Side-chain swaps in a minibinder against immunity protein 74

A tyrosine sat on one of the target's strands, its ring exposed among glutamates and small nonpolar side chains. It belonged to immunity protein 74 of a polymorphic toxin system from Pseudomonadota, and a 70-residue minibinder faced it with two helices and the loop between them. Every structure and binding outcome here was predicted by computation, with nothing measured in an assay.

The target sequence: MTYTVLMVSRGEIVLSDGKRTVRAPGEALSSGVDNGPAFVVYVDSMKYVEPQGDGETIDNATREAVISAITDYFLSRRTTVDFES

The starting binder: MSERERALRAEVERRLEAIEEAYESGEDHAPYRVKRLKRLVKKYGDTPSVRELFREYGDVYERYVKRAFQ

Structure prediction before any mutation:
């Protein structure tokens, strides 16, 4: 399965594989403060959301696919992301 | 106030707002936002601007943040 980033806000990333939608809560990190990652994702709080889900926690296979997609998204923008659990 | 201090103040303020929103919405990630705020303040120090923000957001600080900083 291949997830694509649909939206990044200050507090979450939304992804889809064309069938299911995942909300990855997190936090945008200001580059004006330091040179660290641009975002942190709270990996234990990622959920399937509407229309296909009802807020249930994603399974491990989806977690790995979402982490990969998020990492690639930020890498293509020449920055990094932290994953926190 | 320096540009770095201004950026830090703005960042802490945004994080306090996000902490309040997460707790009041019942989000299970709310404690992680507090943990990140603690790391930020620890890394850059307790500036006068940050202390002023904690007073301005005193209700958020007392309800959700203070225990993590003790």
């Amino acid at each position: 399965m291949t997830y694509t980033v649909l939206m990044v806000s200050r507090g979450e990333i939304v992804l889809s594989d064309g069938k299911r939608t995942v909300r990855a809560p997190g936090e945008a990190l200001s580059s004006g403060v330091d040179n660290g990652p641009a975002f942190v994702v709270y990996v234990d709080s990622m959920k399937y959301v509407e229309p296909q889900g009802d807020g249930e926690t994603i399974d491990n296979a989806t977690r790995e696919a979402v982490i990969s997609a998020i990492t690639d998204y930020f890498l293509s923008r020449r920055t990094t992301v932290d994953f926190e659990s | 106030m320096s540009e770095r201090e201004r950026a830090l103040r703005a960042e802490v303020e945004r994080r306090l707002e996000a902490i309040e929103e997460a707790y009041e919405s019942g989000e299970d990630h709310a404690p992680y936002r507090v943990k990140r705020l603690k790391r930020l303040v620890k890394k850059y120090g307790d500036t006068p601007s940050v202390r002023e923000l904690f007073r301005e957001y005193g209700d958020v600080y007392e309800r959700y943040v203070k225990r993590a900083f003790q």

The binder's second helix laid H29, Y32, R33 and R36 against that tyrosine, target Y42. Each candidate was compared with the baseline, the best design up to that point.

As a result of swapping R to Q at position 14 and E to K at position 27, predicted affinity fell. Binder R14 had rested against target R10, while binder E27, in the loop, had formed a salt bridge with target R23. Reversing that charge may have caused repulsion, but the candidate could not be placed reliably.

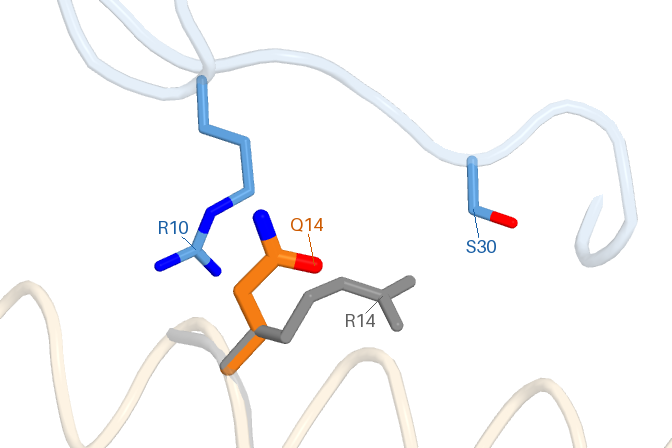
R to Q at position 14, overlaid on the earlier pose, with the old side chain gray, the new one orange and target R10 and S30 blue. Dashes in these pictures mark polar contacts in a single prediction; a bond that most other predictions lack is treated as absent in the text.

The model said that A to G at position 7, E to Y at 27, R to D at 33 and Y to K at 44 together weakened the interface. No dependable pose emerged. Binder R33 had paired with target E27 and hydrogen-bonded to the backbone of target G11 and G26. An aspartate facing that glutamate was one plausible cost among several.

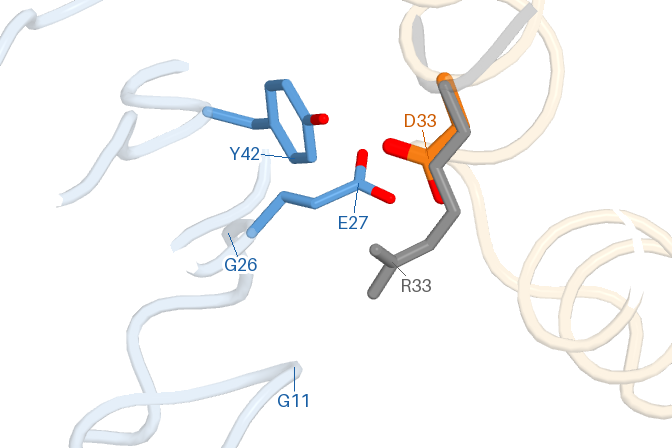
R to D at position 33, overlaid on the earlier pose near target G11, G26, E27 and Y42.

When Y to R at position 44 was introduced, predicted binding held steady, and the baseline stayed. The arginine still lay against target V33 but lacked the tyrosine's hydrogen bond to its backbone, suggesting that bond was dispensable.

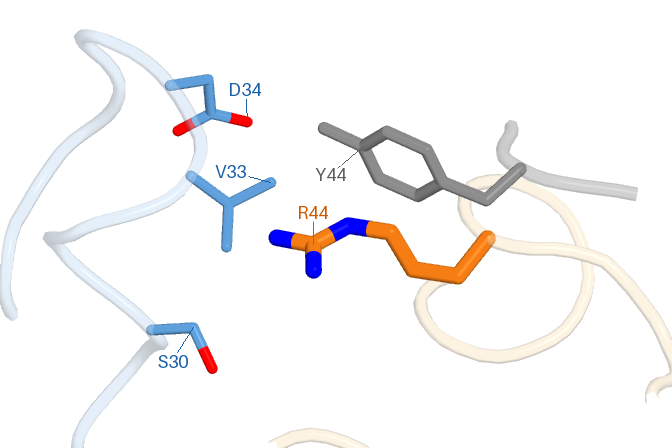
Y to R at position 44, beside target S30, V33 and D34.

R to W at position 14 gave a likely better binder, which became the baseline. On the first helix, the arginine had held a positive charge close to target R10. Tryptophan lay against target R10, G11 and E27, plausibly replacing repulsion with a broad, neutral surface.

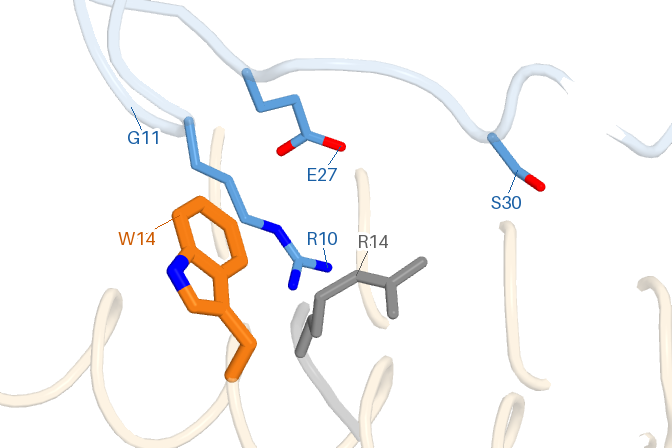
R to W at position 14, with target R10, G11, E27 and S30.

With R to Y at position 36, computed affinity dropped. The arginine had formed salt bridges with target E27 and E84, whereas the tyrosine touched target L29, V40 and Y42 and hydrogen-bonded to E84. In this setting, the packing apparently did not repay the lost charge pairing.

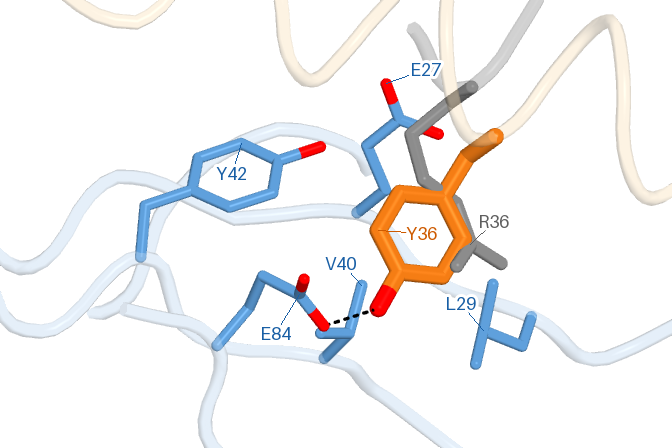
R to Y at position 36, among target E27, L29, V40, Y42 and E84.

According to the model, E to F at position 11 weakened the interface greatly. The baseline's glutamate had formed a salt bridge with target R10. A rigid, bulky ring may have fitted poorly there, though the pose was too uncertain to tell.

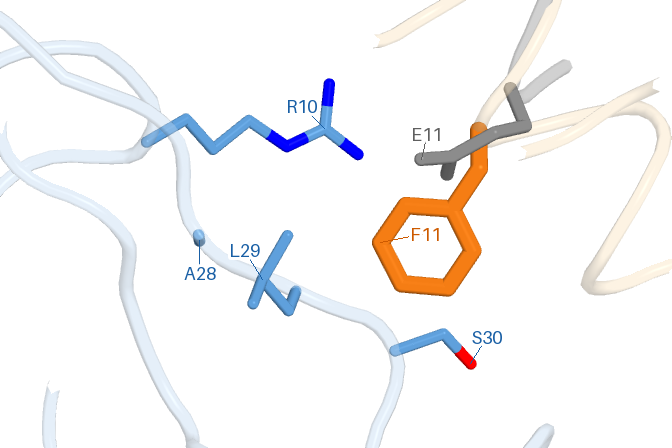
E to F at position 11, near target R10, A28, L29 and S30.

When E to P at position 27, D to Y at 28, and R to K at both 33 and 36 went in, predicted binding declined sharply, leaving no trustworthy pose. The loop gave up the acids that had paired with target R23 and K47. The lysines kept their charge but lacked arginine's forked hydrogen-bonding tip. Either change could have mattered.

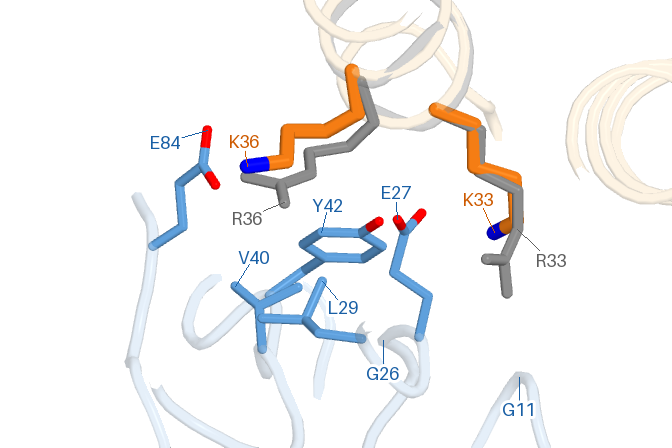
R to K at positions 33 and 36, overlaid on the earlier pose near target E27, Y42 and E84.

Y to H at position 32 with R to Y at 36 made a likely better binder, and both swaps were carried forward. Histidine kept the contact with target Y42 but not S85, while Y36 traded salt bridges for packing against target E27 and L29. Binder R15 also gained a hydrogen bond to the backbone of target A28. The same swap at 36 had hurt alone, so its value seemed to depend on the neighbor one helical turn away.

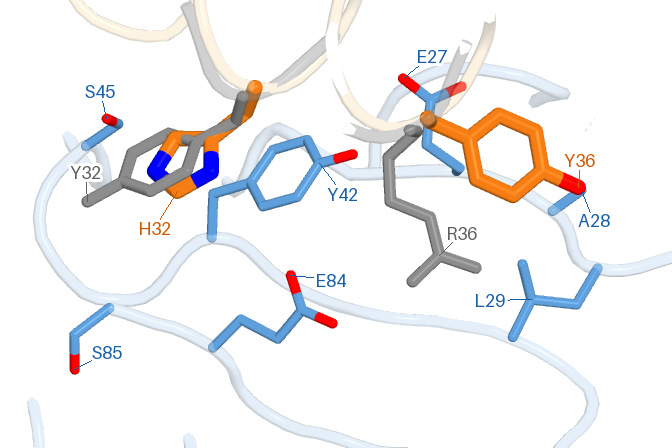
Y to H at position 32 and R to Y at 36, with target E27, L29, Y42 and S85.

As a result of E to L at position 11 and R to M at 33, predicted affinity rose, giving a new baseline. E11 had by then only grazed target R10, whereas leucine settled against target L29. Methionine replaced the arginine's polar bonds with packing against target E27 and Y42, and removed a positive charge near target R23. Nonpolar contact plausibly suited this patch, but the whole binder also shifted, pairing its R4 with target D34, and neither swap could be credited alone.

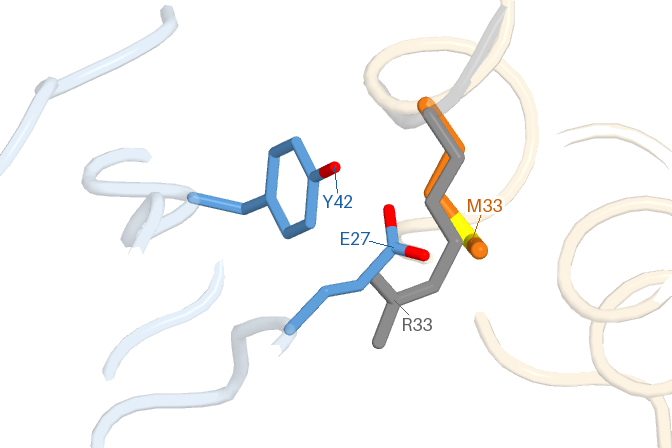
R to M at position 33 beside target E27 and Y42, with the old binder overlaid on the new pose.

The model said that R to I at position 15 with Y to R at 36 severely weakened the interface, and it found no convincing placement. Binder R15 had paired with target E27 and bonded to the backbone of A28, neither of which an isoleucine side chain can do. Binder Y36 had come to lie across target L29, V40 and E84 and bond to D82, a setting that may no longer have suited arginine.

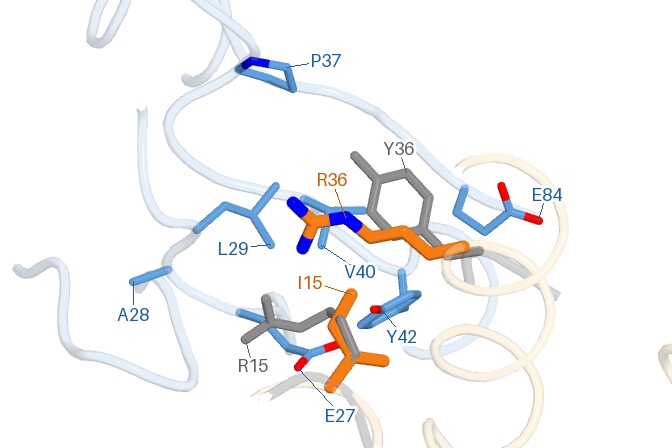
R to I at position 15 and Y to R at 36, overlaid on the earlier pose near target E27, A28, L29 and V40.

When S to R at position 25, H to Y at 32, M to R at 33 and Y to R at 36 were introduced, modelled binding fell steeply and the pose became uncertain. Binder S25 had made no lasting contact, and the other swaps restored starting residues. The packing of binder M33 and Y36 may have become important since L11 arrived.

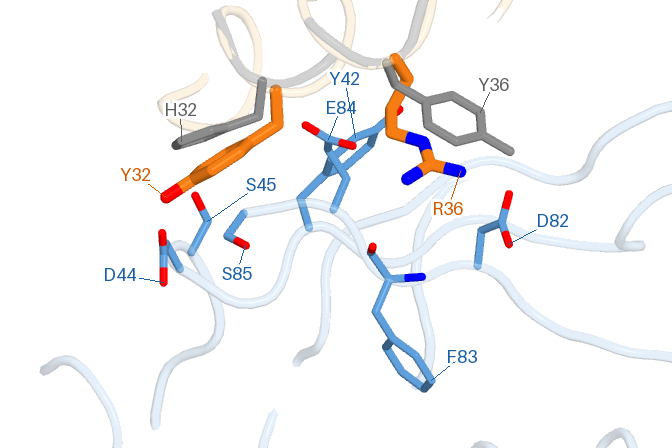
H to Y at position 32 and Y to R at 36, overlaid on the earlier pose near target Y42, D82, E84 and S85.

L to I at position 8, H to Q at 32, M to W at 33 and K to E at 35 produced a likely far poorer binder, with no reliable pose. Binder K35 had paired with target E84, which a glutamate would tend to repel. Tryptophan may also have crowded the space methionine had occupied beside target Y42.

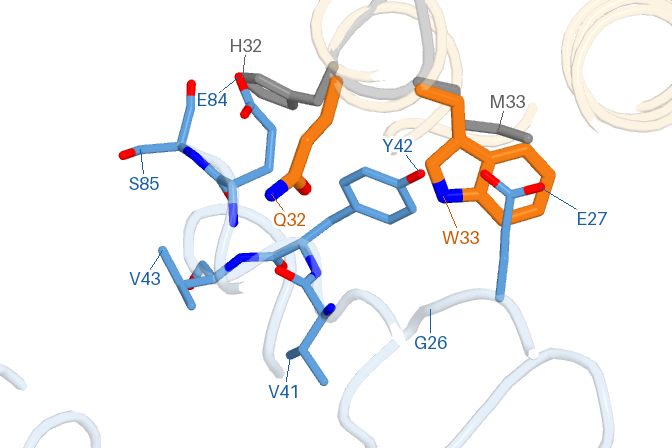
H to Q at position 32 and M to W at 33, overlaid on the earlier pose near target E27, Y42 and S85.

With E to L at position 21, predicted affinity was neither gained nor lost, and the baseline stayed. Neither side chain made steady contact with the target from this spot on the first helix.

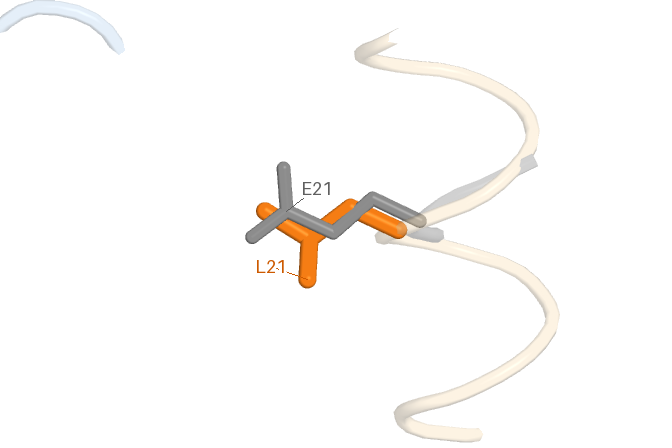
E to L at position 21, with no target residue close enough to draw.

In the model, L to K at position 11 with Y to I at 44 weakened the interface greatly. Lysine gave up the leucine's contact with target L29 to pair with D34, and isoleucine lost the tyrosine's hold on target V33 and D34. Binder R4 lost its own bridge to D34, so the candidate seemed to have shed packing merely to exchange one salt bridge for another.

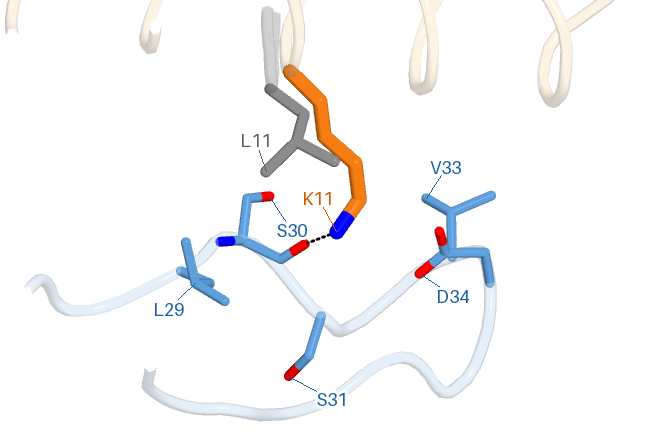
L to K at position 11, with target L29, V33 and D34.

When A to V at position 7 and R to H at 15 were introduced, predicted binding declined sharply. Valine touched target V33 where alanine had touched G32. Histidine still met target E27, but without the arginine's salt bridge, L29 contact or backbone bond to A28, suggesting that position 15 needed reach and charge.

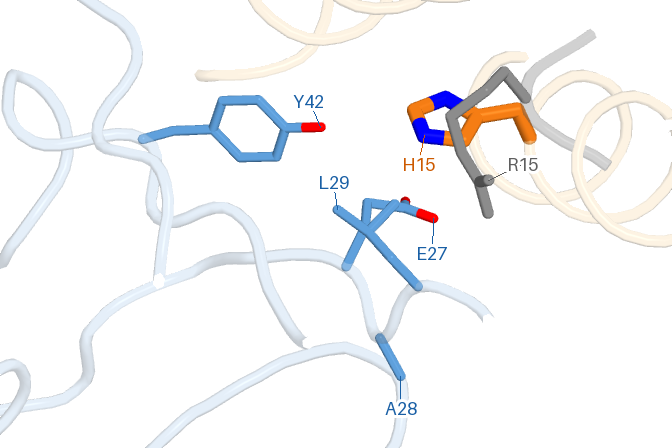
R to H at position 15, with target E27, A28, L29 and Y42.

W to R at position 14, E to L at 21, H to Y at 32 and K to R at 35 gave a likely better binder, and all were kept. Positions 14 and 21 had no steady contact before or after, so the tryptophan's earlier role had apparently lapsed. Tyrosine kept the packing against target Y42 and S85 and reached D44, though it lost the histidine's backbone bond. Arginine kept the lysine's bond to the backbone of target S85 and lay against E84 without a salt bridge. Broader packing may explain the gain, but neither of these swaps was tested alone.

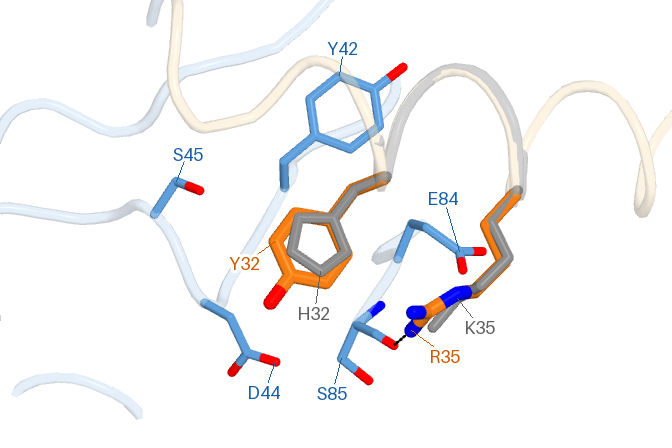
H to Y at position 32 and K to R at 35, with target Y42, D44, E84 and S85.

That candidate was the best overall, predicted to bind far better than the start. Its net changes were L11, L21, M33, R35 and Y36.

The final binder: MSERERALRALVERRLEAIELAYESGEDHAPYMVRYLKRLVKKYGDTPSVRELFREYGDVYERYVKRAFQ

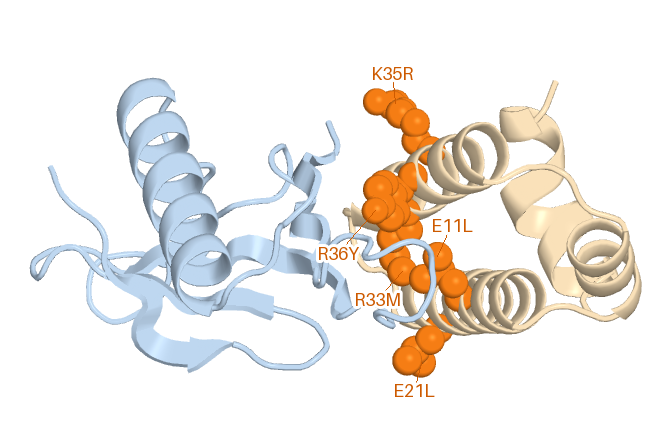
The final complex, with the target pale blue, the binder pale orange and side chains that differ from the start as orange spheres.

The predictions favored a packed center, with binder H29, Y32 and a flexible M33 around target Y42, and an aliphatic L11 and aromatic Y36 against target L29. Around it they favored complementary charges: binder R15 with target E27, R39 with target D82 and E84, R4 with target D34, and D28 with target K47. Binder R35 held the target's chain end, and position 44 accepted a long side chain, tyrosine or arginine, against target V33.

They disfavored phenylalanine at binder position 11, along with candidates that put lysine there, shortened R15, placed acids at 33 or 35, or stripped the loop of its acids. Most of those swaps came in groups, so individual blame remained uncertain. Preferences also depended on context: tyrosine at 36 was favored only once a neighbor had changed with it.